# Mutational analysis of a minibinder against a staphylococcal cupin

The target is a cupin type-2 domain-containing protein from Staphylococcus: MPQTSNRFFKINELQHFSDDAAKKTIFYETRHSAGAVWCLKPGQSLPCHTHKDADDVWIVLQGEGTFFTNDNEQKPIKAGDIFVSFPGDAHGMTNTGDEDFVMLGFATPMPLDFNPYECTQ

The starting design is an 84-residue minibinder: MKKLYKKLKENPNKSLYLRRRYGNGTYKYVRFLIKKENGKTYFYYKQYEDGEPPKPEPFEFSEKKFELYFFFFLTSFDEVIILE

A model of the two together, with the target as the first chain:
Amino acid sequence: MPQTSNRFFKINELQHFSDDAAKKTIFYETRHSAGAVWCLKPGQSLPCHTHKDADDVWIVLQGEGTFFTNDNEQKPIKAGDIFVSFPGDAHGMTNTGDEDFVMLGFATPMPLDFNPYECTQ
Amino acid sequence: MKKLYKKLKENPNKSLYLRRRYGNGTYKYVRFLIKKENGKTYFYYKQYEDGEPPKPEPFEFSEKKFELYFFFFLTSFDEVIILE
């Protein structure tokens, strides 16, 4: 039985961490797009990957880390930064900071595939 | 989570499936498989949605990377379906 979708969210209520790995908390998903909050403890990684057809928008809300992309490129990232990965763009990150890292992500269109990509992480 | 990865490694040629339910009532799956052939170990995975599980694709990177992706998917999925 389908649930009535909630349309109102608070970031602090979507922040869930795991001791074992980076944690993705999806707060909505439609046939058009999806939104999620990513939470990483220091040293955890969001594995580098590509999407075949989707734009993936990342907005850092808390903390700092290192972003990894094509051609073994890397870039420091911190709260306030916005990144857009187009279809075929490699994107991953590691929380290389000392504090918890929180990032908001949106992807469109759906379905969202996950294609591992070799980055120097 | 380490116990589940160990179970996957101890059961070569058998797939482990993860499942996540979406709000529209459909499911997303990830299939993980480790094969041992002629003394060599090969890693495979495949994401799919409802329907017949597709043939898993070779994972071309190191075992360390395979383990990283395995744990990453575990934190994002609601349910582990038994090795088959």

The site spans strands and loops of the target, chiefly Asp20 to Glu29, Trp38, Ser45 to Cys48 and the loop around Phe114 and Pro116. The binder's second helix lays Leu68, Tyr69, Phe72 and Phe73 on this surface, while side chains from its strands hydrogen-bond to the loop's backbone. All structures are predictions, and effects on binding are computed from them rather than measured. Each candidate derives from the best design so far, called the parent sequence.

## N24D, S62K and F72Y

Binder loop residues Asn24 and Ser62 have no stable target contact, whereas Phe72 rests against the target's Ala22, Trp38, Leu46, Pro47 and Phe114. Together, N24D, S62K and F72Y leave computed binding about the same and are not retained. Tyr72 preserves the packing and hydrogen-bonds to target Trp38, and Asp24 forms a salt bridge with target Arg31, yet these additions bring no net gain.

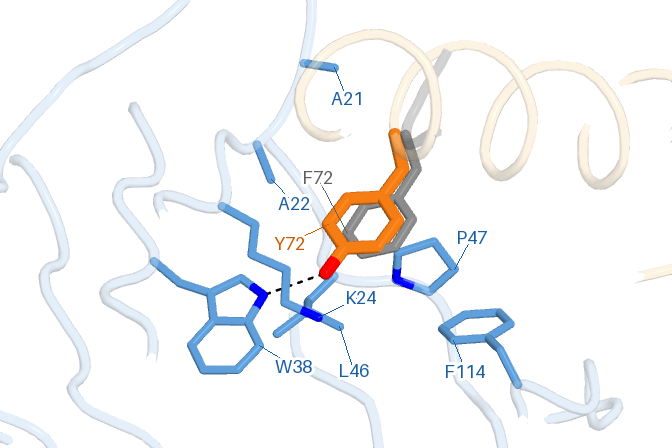
F72Y is shown with the old side chain gray, the new one orange and target residues, including Trp38 and Phe114, blue. Throughout, dashed lines are the polar contacts of just the one model drawn; the text counts only contacts that most of the models share.

## Y22K, K65F and T75D

Y22K changes a first-strand residue lying against target Glu29. In the second helix, K65F replaces a lysine that grazes the target's C-terminal tail, and T75D a threonine contacting target Ala21, Ala22 and Lys23. Predicted binding is much stronger, and this candidate becomes the parent sequence.

Phe65 packs against target Cys48, Pro116, Tyr117 and Glu118, and binder Ser62 gains hydrogen bonds to that glutamate. Lys22 stays on target Glu29, while Asp75 hydrogen-bonds to target Ser18 but approaches the like-charged Asp20. The new aromatic packing is a plausible contributor, although no mutation is isolated here.

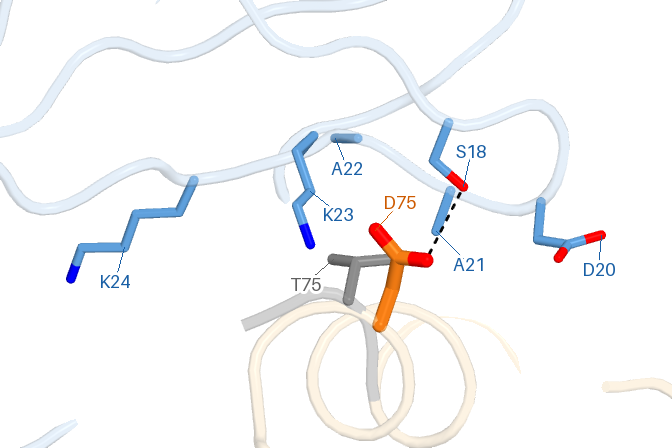
T75D is shown with target Ser18, Asp20, Ala21 and Lys23.

## E49K, F59Y and F72I

E49K alters a third-strand contact with target Pro111, F59Y a loop contact with target Pro116, and F72I the ring beside target Trp38 and Phe114. Computed binding goes down sharply, so the parent sequence stands. The binder can no longer be placed reliably. Losing the ring at position 72 may matter, but the three effects cannot be separated.

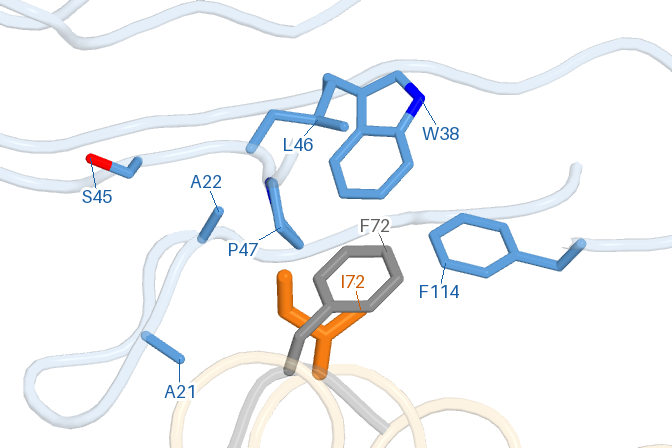
F72I is shown among target Ala22, Trp38, Pro47 and Phe114.

## F72Y

F72Y alone adds a hydroxyl to the binder ring that contacts target Ala22, Trp38, Pro47 and Phe114. The mutation is predicted to be helpful and is carried forward. Tyr72 hydrogen-bonds to target Trp38 and reaches Leu46, suggesting that this position rewards an aromatic ring with a polar tip. Earlier, the accompanying mutations or the different parent sequence may have masked the benefit.

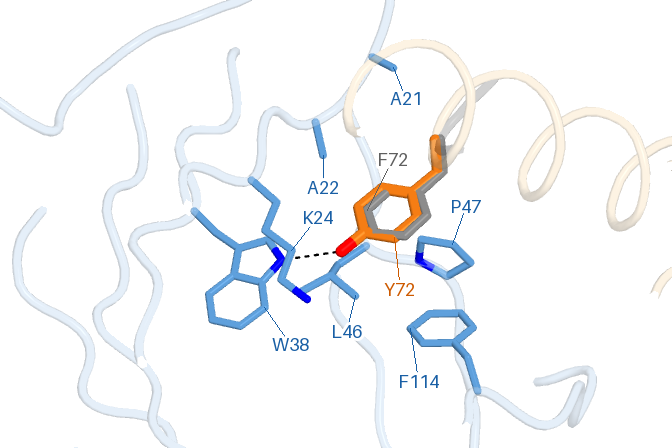
F72Y is shown beside target Trp38, Leu46, Pro47 and Phe114.

## Y69V

Binder Tyr69 covers target Pro47, Phe114 and Pro116 and hydrogen-bonds to the Cys48 backbone. Y69V is predicted to be harmless, though it is not adopted. Valine still touches both prolines, and binder Phe65 now meets target Pro47, so nonpolar packing appears sufficient without the hydrogen bond.

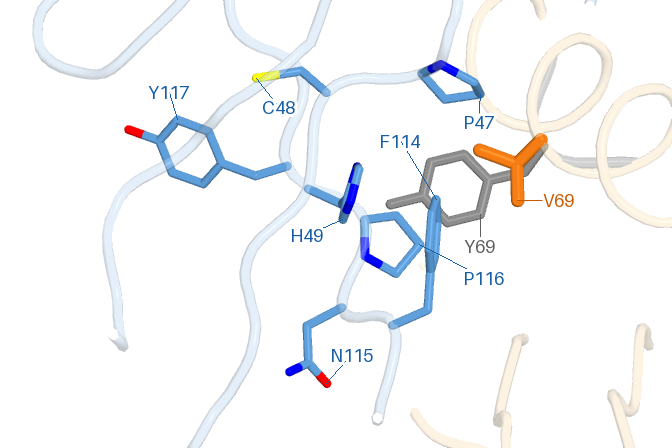
Y69V is shown with target Pro47, Cys48, Phe114 and Pro116.

## D75A

In the current parent sequence, binder Asp75 touches target Ala21, hydrogen-bonds to Ser18 and forms a salt bridge with Lys23, but lies near Asp20. With D75A, computed binding goes up, giving a new parent sequence. Ala75 keeps only the backbone hydrogen bond to target Lys23, and binder Ser76 gains one to the backbone of target Lys24. Relief of charge repulsion probably helps outweigh the lost side-chain interactions.

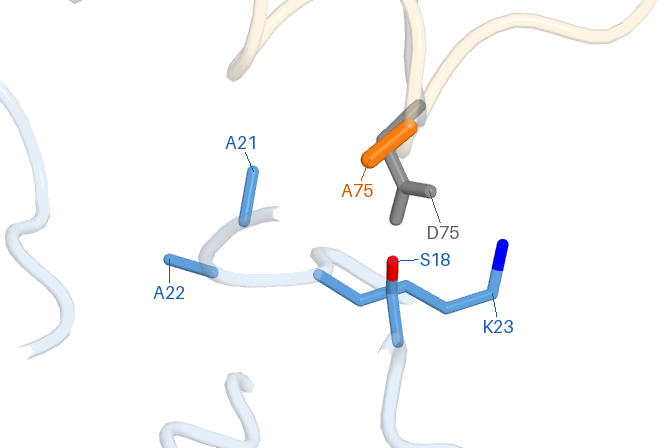
D75A is shown with target Ser18, Ala21, Ala22 and Lys23.

## T26S

T26S removes a methyl group from a residue in the binder's second strand that has no lasting target contact. Predicted binding is essentially unchanged, and threonine stays. Serine does not engage the target either, which likely explains the indifference.

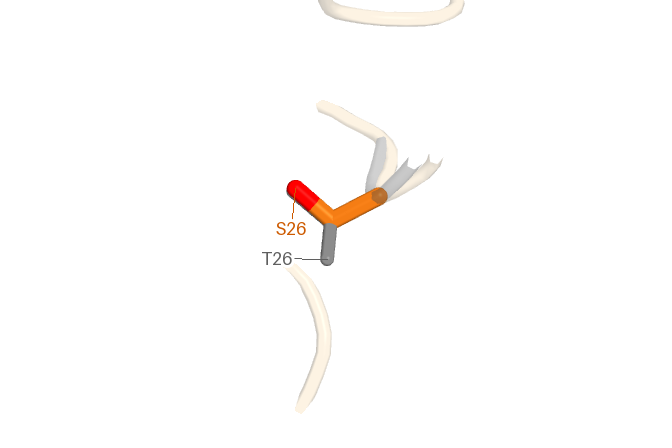
T26S is shown, with no target residue close enough to draw.

## N24D

N24D by itself puts a negative charge on a binder loop residue without a steady partner. The computed effect is neutral, and the parent sequence is kept. Asp24 merely brushes target Gln3, and its earlier salt bridge does not recur.

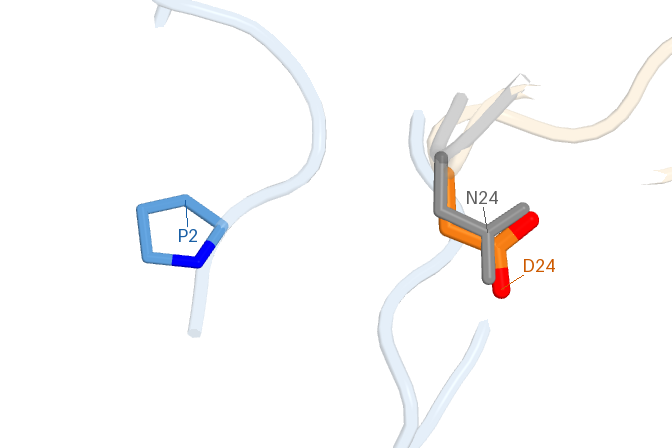
N24D is shown near target Pro2.

## P56A

P56A replaces a binder loop proline that makes no consistent contact with the target. Predicted binding is weaker, so proline remains. Alanine also lacks a partner; elsewhere, binder Phe65 loses target Pro116 and binder Lys64 bonds to the backbone of target Gln121. No direct contact explains the decline, but proline's rigidity may help position the interface residues that follow it.

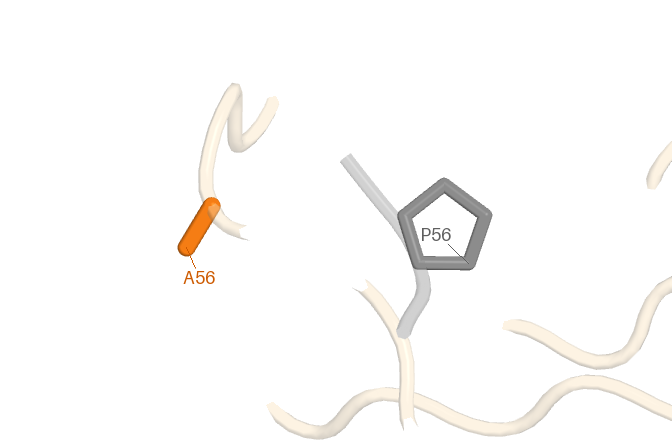
P56A is shown with the old binder laid onto the new pose and no target residue near enough to draw.

## Y45L, Q47L and L68P

In the binder's third strand, Tyr45 and Gln47 hydrogen-bond to the target backbone at Phe114 and Leu112, respectively, while helical Leu68 lies on target Ser45 and Pro47. Combining Y45L, Q47L and L68P is predicted to be very harmful, and the candidate is discarded.

Leu47 packs against target Phe114, but Leu45 and Pro68 only skim the surface, and binder Phe65 and Tyr72 lose some packing. Leucine side chains cannot form hydrogen bonds and proline tends to distort helices, so either change could contribute.

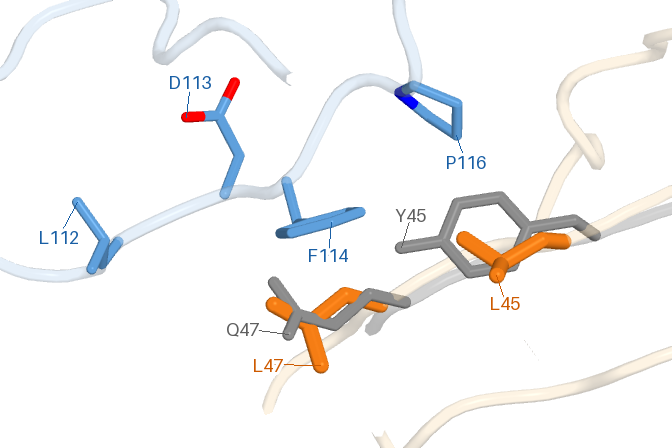
Q47L and Y45L are shown with target Leu112, Asp113, Phe114 and Pro116.

## F61R, F71R and S76V

F61R replaces a loop ring resting on target Pro116, Tyr117 and Glu118. In the second helix, F71R changes a residue in marginal contact with target Ala21, and S76V one bonded to the backbone of target Lys24. Predicted binding is far weaker, and none is kept. No dependable pose emerges, so lost packing, added charge and the missing serine hydroxyl all remain possible causes.

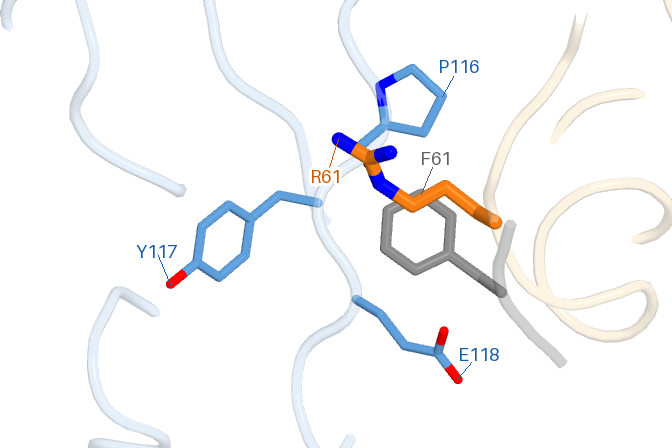
F61R is shown beside target Pro116, Tyr117 and Glu118.

## N24D, T26S and F59V

This candidate joins N24D and T26S, both at positions without stable contacts, to F59V, which shrinks a side chain lying on target Pro116. Computed binding holds level, and the parent sequence is unchanged. Val59 still reaches that proline, although binder Phe65 loses it; Asp24 grazes target Met1 and Ser26 remains unengaged. A smaller hydrophobic residue seems adequate at position 59.

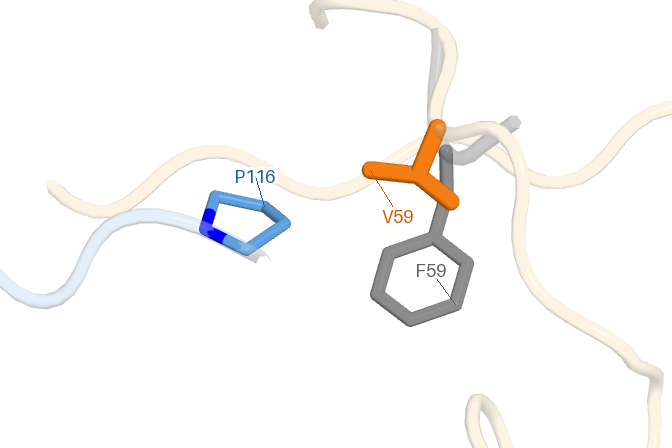
F59V is shown with target Pro116.

## K36E

K36E reverses a charge in the binder's second strand, where lysine has no regular target partner. It is predicted to be harmless but is not carried forward. Glutamate likewise finds no partner, consistent with a position outside the interface.

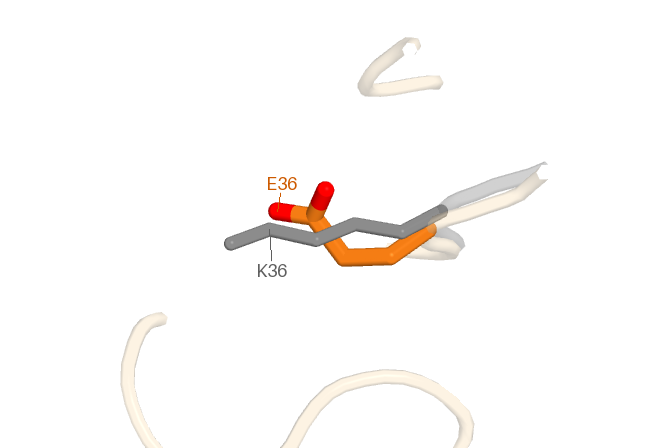
K36E is shown, with no target residue within drawing distance.

## Y69S

Y69S puts a small polar residue in place of the binder ring spanning target Pro47, Phe114 and Pro116. Computed binding goes down, and tyrosine is retained. Ser69 touches only Pro47, binder Tyr45 loses its hydrogen bond, and binder Phe59 and Leu68 lose their proline contacts. Since valine is tolerated, the likely deficit is nonpolar surface rather than aromaticity.

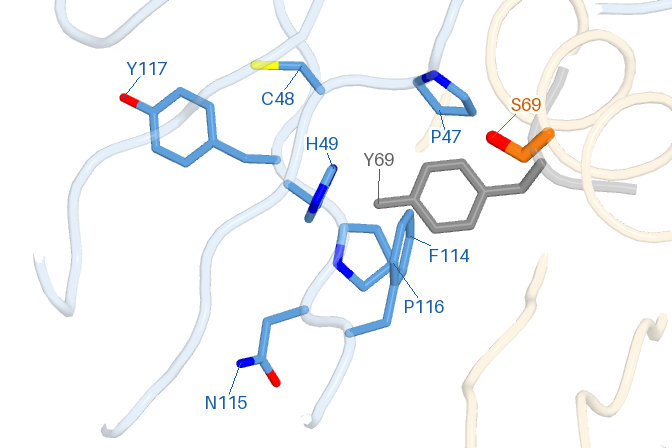
Y69S is shown among target Pro47, Cys48, Phe114 and Pro116.

## Y69M

Y69M exchanges the same ring, with its hydrogen bond to target Cys48, for a flexible nonpolar chain. Predicted binding is about the same, leaving the parent sequence in place. Met69 contacts target Pro47, Phe114 and Pro116, supporting the inference that hydrophobic coverage matters most here.

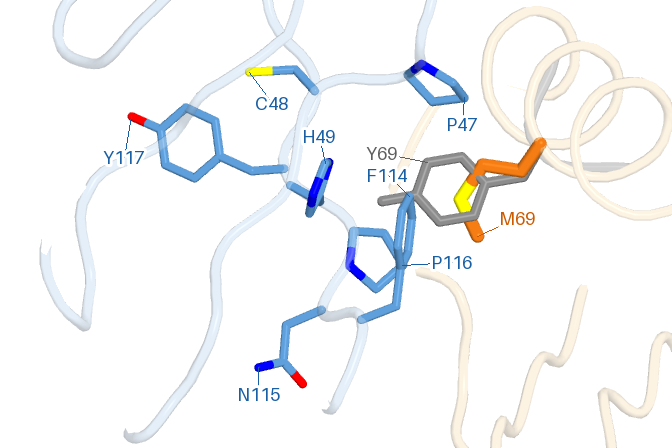
Y69M is shown beside target Pro47, Cys48, Phe114 and Pro116.

## Y45L, S62K and L68P

Binder Tyr45 bonds to the backbone of target Phe114, Ser62 bonds to target Glu118, and Leu68 touches target Ser45 and Pro47. With Y45L, S62K and L68P, computed binding goes down steeply, and the candidate is set aside.

Leu45 packs against target Phe114 and Pro116 without the hydrogen bond, Lys62 has no stable contact, and Pro68 scarcely reaches target Pro47. Binder Phe65 and Tyr72 again lose packing. Both candidates containing Y45L and L68P fare poorly, which implicates the pair without distinguishing its members.

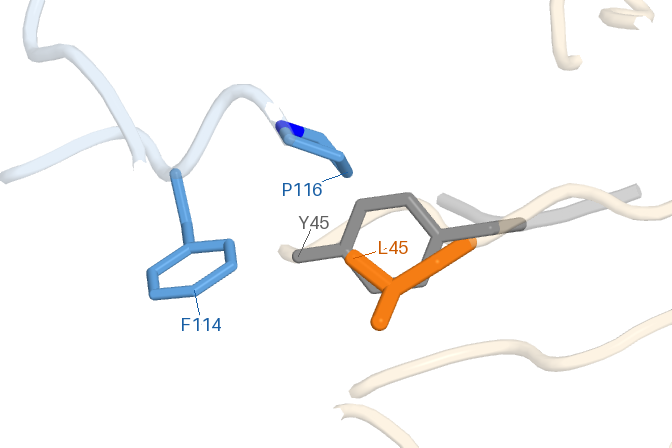
Y45L is shown with target Phe114 and Pro116.

## What the predictions favor

The best design carries Y22K, K65F, F72Y and T75A, and its predicted binding is far stronger than that of the starting design: MKKLYKKLKENPNKSLYLRRRKGNGTYKYVRFLIKKENGKTYFYYKQYEDGEPPKPEPFEFSEKFFELYFFYFLASFDEVIILE

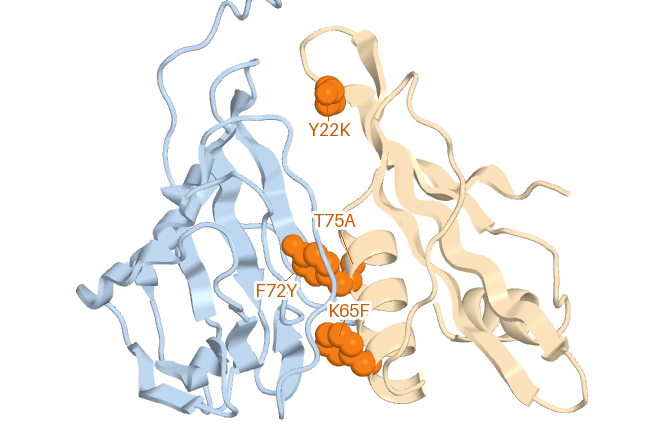
The final complex is shown with the target pale blue, the binder pale orange and side chains that differ from the start as orange spheres.

The predictions favor a hydrophobic face over target Pro47, Phe114 and Pro116, supplied by binder Phe61, Phe65, Leu68, Tyr69, Tyr72 and Phe73. Binder position 72 prefers tyrosine, which can hydrogen-bond to target Trp38. Position 69 accepts tyrosine, valine or methionine, and position 59 phenylalanine or valine. At position 75, near target Asp20, alanine is preferred to aspartate.

Around this face, binder Lys28, Tyr45, Gln47 and Ser76 hydrogen-bond to the target backbone, and Ser62 to target Glu118, although their individual contributions are untested. Mutations at binder positions 24, 26 and 36 make little computed difference. The predictions disfavor serine at 69 and alanine in place of Pro56. On the evidence of combined mutations only, they also argue against removing the rings at 61 and 72, replacing the third strand's hydrogen-bonding side chains with leucine, and putting proline into the interface helix.